Interviewer: The target is the bacteriophage lambda replication protein O N-terminal domain-containing protein.

Target sequence: MDKLRILKEFERLAFGDTLETDEIRLYLLLLAYCREAKGGEITYRTVKDALGEGFSPARFKQACLRLSSNNLIKVVSPPLNRITVGDFSLVYRIFPYAKKQR

Starting antibody Fv: VH: EVQLQESGPGLVQPSQSLSITCTVSGFSLTSFAVHWVRQSPGKGLEWLGVIQIGGGTNYNAAFISRLSISKDNSKSQVFFKMNSLQTNDTAIYFCVRFGDKYSTDAYWGQGTLVTVSA VL: DVLMTQTPLSLPVSLGDQASISCRSSQTLQSFDGNNYLEWYLQKPGQSPKLLIYKASNRASGVPDRFSGSGSGTDFTLKISRVEAADLGVYYCFQSFFGPATFGGGTKLEIK

Designer: All structures here are modeled, so every effect on binding is a prediction, not a measurement.

Interviewer: Numbering each chain sequentially, what does light-chain Y37K do in CDR-L1?

Designer: It is computed to be favorable. Tyrosine only grazes target E20, whereas lysine forms a salt bridge with it, which probably explains the gain. This becomes the working design.

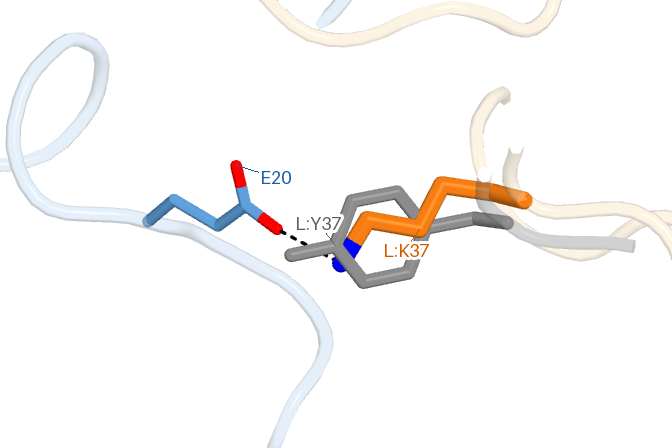
Light-chain Y37K is shown beside target E20, with the old side chain gray, the new one orange and the target blue. These views use one predicted model apiece and draw its polar contacts as dashes; only those that persist from model to model count as bonds in the text.

Interviewer: What about heavy-chain N58S with light-chain S31G+K37Y?

Designer: That is computed to be strongly unfavorable. The pose shifts, the salt bridge to target E20 disappears, and heavy-chain position 58 stops resting against target Y97. Any of the edits could contribute.

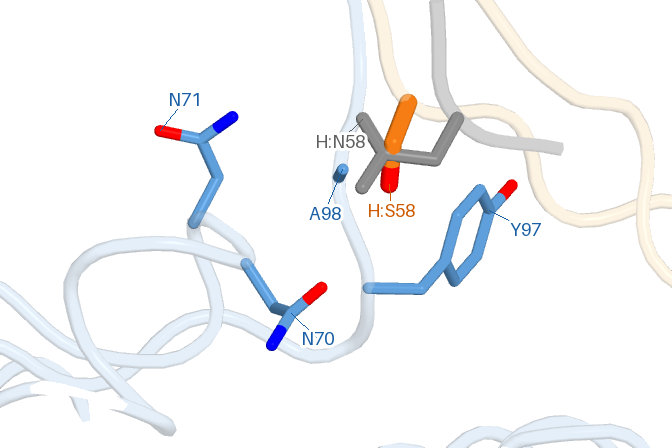
Heavy-chain N58S appears with target N70, N71, Y97 and A98.

Interviewer: And heavy-chain D100N with light-chain T28R+F97G?

Designer: The effect is computed to be very unfavorable, with no reliable pose. In the working design, light-chain F97 of CDR-L3 lies against target Q62 and R66. Glycine removes that ring, one plausible cause.

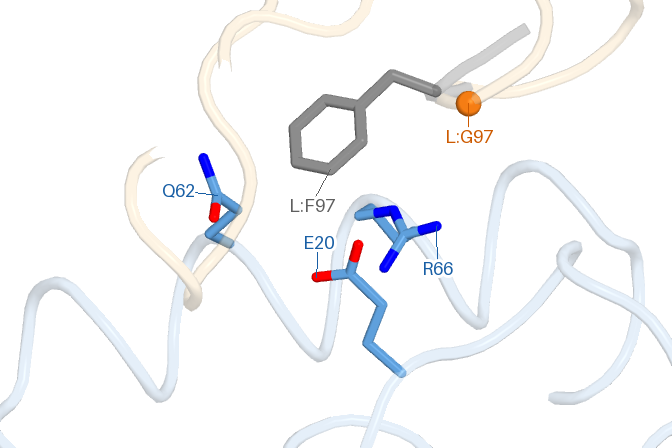
Light-chain F97G is overlaid on the earlier pose near target Q62 and R66.

Interviewer: How does light-chain G99Y fare?

Designer: It is computed to be unfavorable. Tyrosine keeps the backbone hydrogen bond to target S69 and adds packing against S69 and N70. However, heavy-chain I53 loses target F15 and heavy-chain N58 loses target Y97, which may outweigh the local gain.

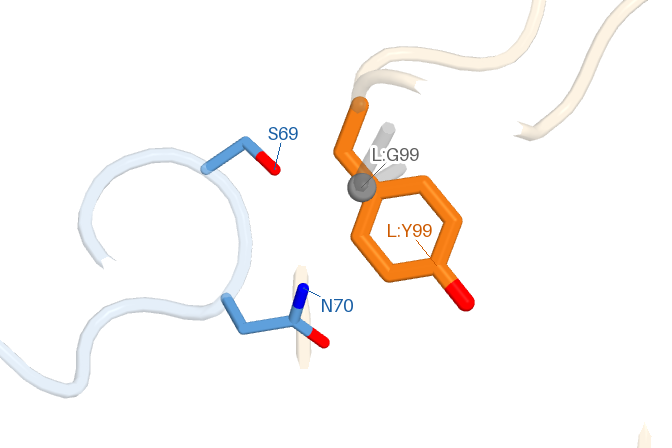
Light-chain G99Y is drawn with target S69 and N70.

Interviewer: What comes of heavy-chain G54L+G99F with light-chain F98S?

Designer: They are computed to be strongly unfavorable, and the pose becomes uncertain. Beforehand, the heavy-chain G54 backbone hydrogen-bonds to target R12, and light-chain F98 covers target L65 and R66. A small, polar serine probably cannot replace that ring.

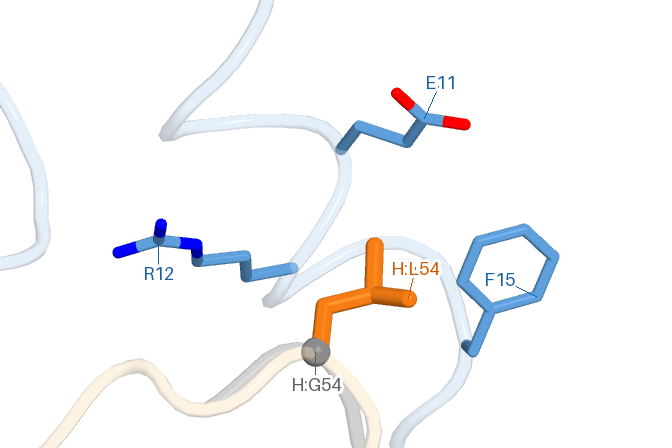
Heavy-chain G54L is placed on the earlier pose beside target E11, R12 and F15.

Interviewer: Consider heavy-chain T57Y+K101R with light-chain F97E.

Designer: This trial is computed to be highly unfavorable. Both heavy-chain positions start with only glancing contacts, so suspicion falls on losing the light-chain ring, but there is no dependable pose to inspect.

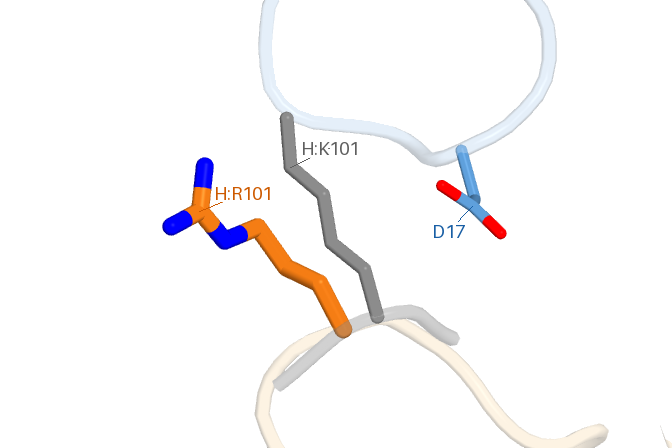
Heavy-chain K101R is overlaid on the earlier pose near target D17.

Interviewer: What about heavy-chain I53L with light-chain F97L+F98S?

Designer: Again the result is computed to be strongly unfavorable, without a trustworthy pose. Heavy-chain I53 normally meets target F15, and both light-chain rings sit on a target helix, so several contacts are at risk.

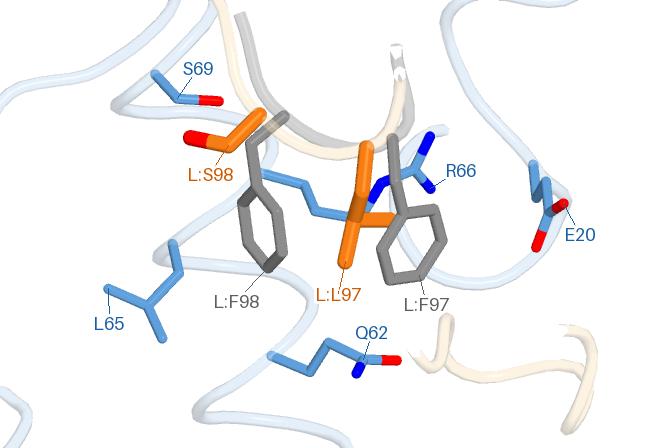
Light-chain F97L+F98S is laid onto the earlier pose by target Q62, L65 and R66.

Interviewer: And heavy-chain G55A with light-chain F97Y+F98A?

Designer: The set is computed to be very unfavorable, leaving the placement unresolved. An aromatic ring at light-chain position 97 is not enough here, perhaps because alanine next door cannot cover target L65 and R66.

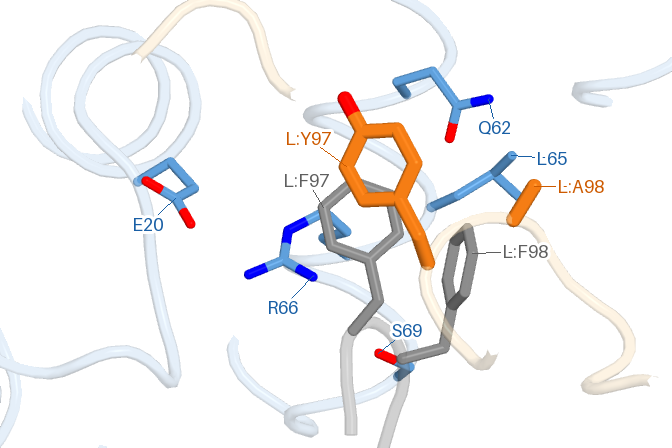
Light-chain F97Y+F98A appears with target Q62, L65 and R66.

Interviewer: What does heavy-chain G55M do in CDR-H2?

Designer: It is computed to be about neutral and is not kept. Like glycine, methionine merely brushes target R12. Hydrogen bonds to target T18 and R12 vanish elsewhere, at no evident cost.

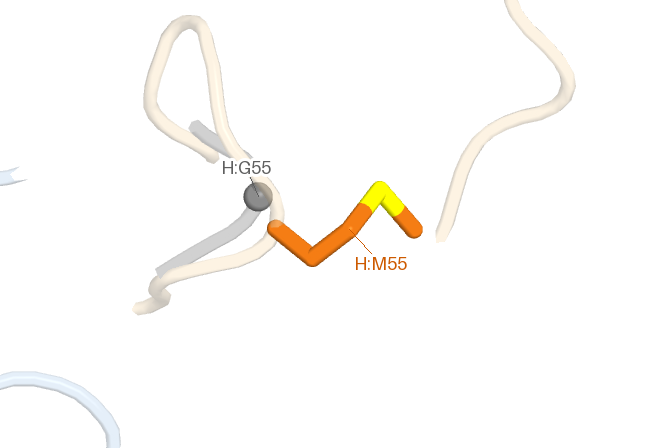
Heavy-chain G55M is shown with no target residue close enough to draw.

Interviewer: How about heavy-chain K101D with light-chain F32W+G99V?

Designer: Together they are computed to be strongly unfavorable, with no credible pose. Light-chain F32 fits against target A58, R59 and Q62, where tryptophan might be too bulky. The new aspartate might also repel target D17.

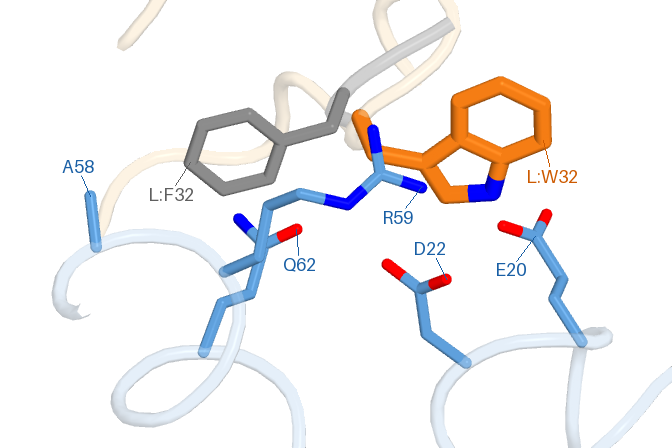
Light-chain F32W is superimposed on the earlier pose near target A58, R59 and Q62.

Interviewer: What happens with heavy-chain G56P and light-chain S31P+F97L?

Designer: That is computed to be unfavorable. Leucine holds target R66 but gives up Q62. Heavy-chain P56 gains packing against target Y97, yet contacts with target R12 and F15 are lost, as is the E20 salt bridge. The rigid prolines may reshape their loops.

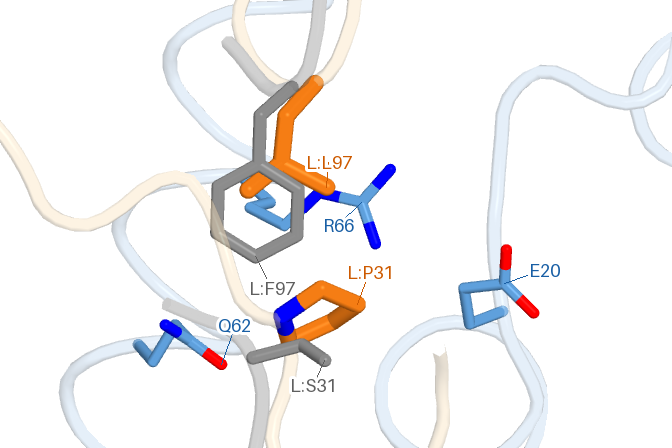
Light-chain S31P+F97L is drawn with target E20, Q62 and R66.

Interviewer: And heavy-chain Q52L+I53K with light-chain T28I?

Designer: This combination is computed to be favorable, and all three edits join the working design. In CDR-H2, heavy-chain L52 trades hydrogen bonds to target T18 and Y97 for packing against F15 and T18. Heavy-chain K53 leaves target F15 to contact A14 and form a salt bridge with D17. Pairing nonpolar with aromatic and base with acid plausibly helps, though no edit is isolated. Light-chain I28, like threonine, only skims target Q62.

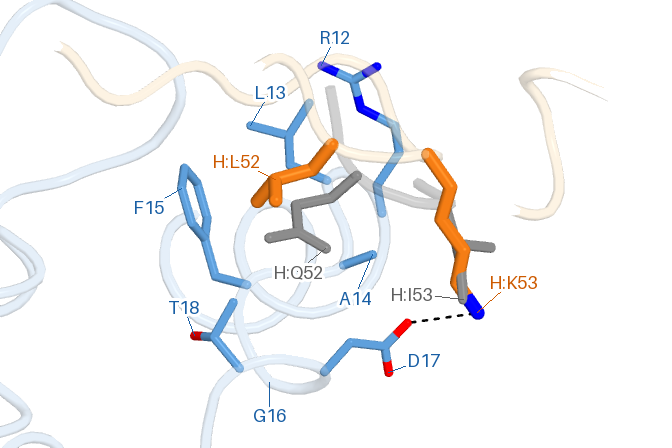
Heavy-chain Q52L+I53K appears with target A14, F15, D17 and T18.

Interviewer: What about heavy-chain A33S with light-chain D33S+K37Y?

Designer: The change is computed to be roughly neutral, so the working design stays. Target E20 loses its salt bridge but also the nearby like charge of light-chain D33, and gains hydrogen bonds from light-chain S33, N35 and Y37. These effects may cancel. Heavy-chain position 33 makes no lasting contact either way.

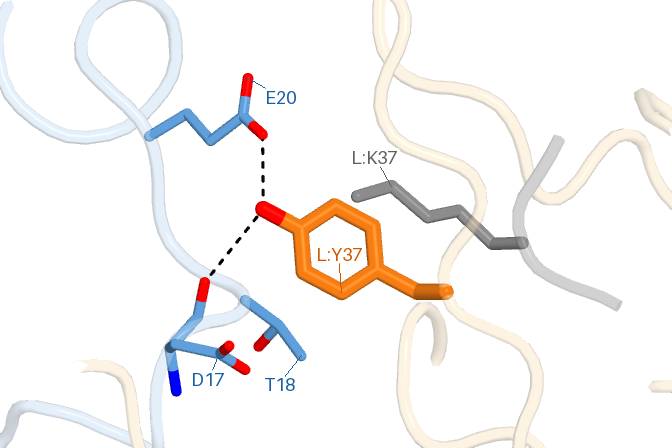
Light-chain K37Y is shown with target D17, T18 and E20.

Interviewer: How does light-chain F32H fare?

Designer: It too is computed to be about neutral and is set aside. Histidine still lies against target R59 and adds a hydrogen bond to it, perhaps offsetting lost packing against target A58 and Q62.

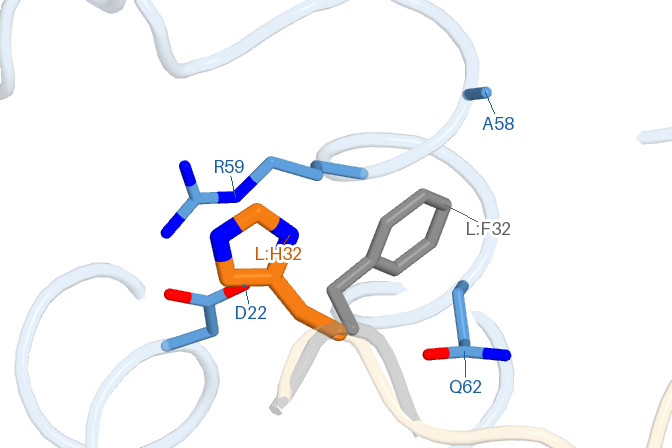
Light-chain F32H is drawn with target D22, A58, R59 and Q62.

Interviewer: And light-chain S31N+F32H+G99Y?

Designer: Together these are computed to be favorable and are carried forward. Light-chain N31 hydrogen-bonds to target E20, which serine hardly reaches, and light-chain D33 no longer sits close to that acid. The histidine hydrogen-bonds to target D22 and R59, while the tyrosine rests against target T18, S69 and N70.

Alone, F32H is neutral, and G99Y is unfavorable in an earlier design. The gain may therefore come from S31N or from how these edits fit their new surroundings.

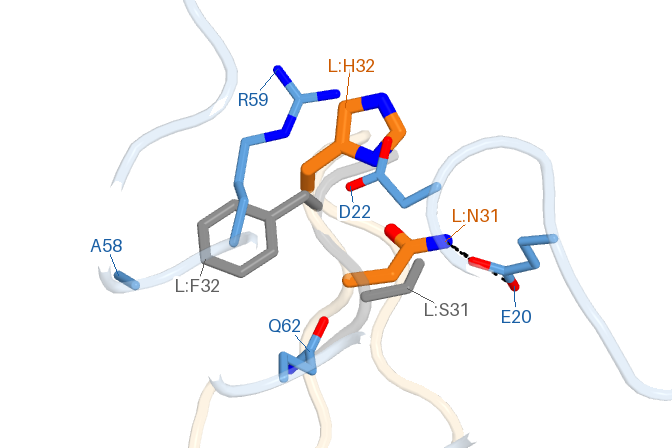
Light-chain S31N+F32H appears with target E20, D22, R59 and Q62.

Interviewer: What does heavy-chain T57N+N58R+K101R do?

Designer: It is computed to be unfavorable. Heavy-chain R58 exchanges a hydrogen bond to target N71 for bonds to N70 and Y97, and heavy-chain R101 reaches the target backbone at D17 and L19. Heavy-chain G56 loses its backbone bond to target L13, but with so much gained, the contacts do not clearly explain the result.

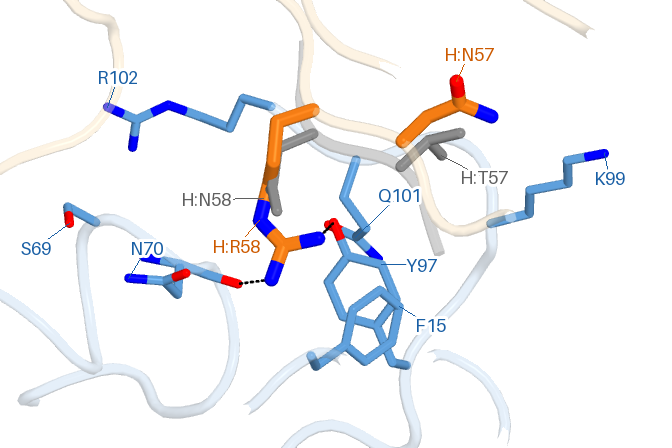
Heavy-chain T57N+N58R is shown with target F15, N70, Y97 and R102.

Interviewer: Which design is best overall?

Designer: The one carrying heavy-chain Q52L+I53K and light-chain T28I+S31N+F32H+Y37K+G99Y. It is computed to be far more favorable than the start, with a confidently predicted interface.

Final sequence: VH: EVQLQESGPGLVQPSQSLSITCTVSGFSLTSFAVHWVRQSPGKGLEWLGVILKGGGTNYNAAFISRLSISKDNSKSQVFFKMNSLQTNDTAIYFCVRFGDKYSTDAYWGQGTLVTVSA VL: DVLMTQTPLSLPVSLGDQASISCRSSQILQNHDGNNKLEWYLQKPGQSPKLLIYKASNRASGVPDRFSGSGSGTDFTLKISRVEAADLGVYYCFQSFFYPATFGGGTKLEIK

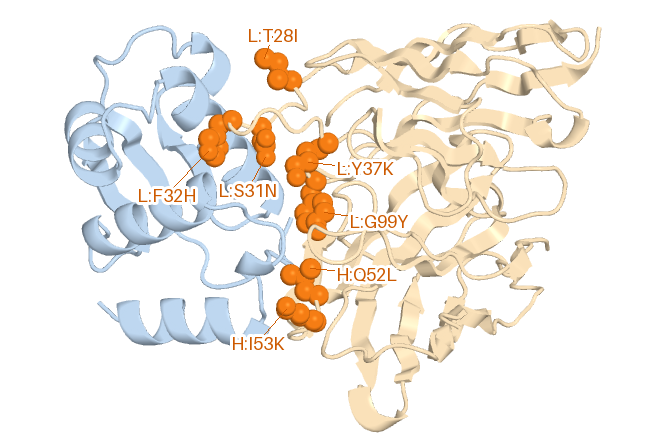
The final complex shows the target in pale blue and the binder in pale orange, with side chains that differ from the start as orange spheres.

Interviewer: What does this target want from a binder?

Designer: The predictions favor positive charges or hydrogen-bond donors facing its acids: heavy-chain K53 at target D17, light-chain K37 and N31 at target E20, and light-chain H32 between target D22 and R59. An uncharged hydrogen-bond network at target E20 appears comparable to the salt bridge.

They also favor a nonpolar side chain at heavy-chain position 52 against target F15, and phenylalanines at light-chain 97 and 98 along target Q62, L65 and R66. Every trial replacing either ring is computed to be unfavorable, though always alongside other edits. Light-chain Y99 suits target S69 and N70 only in context.

The predictions argue against stripping those rings, suggest caution with loop prolines, and show that extra contacts alone do not guarantee a better design.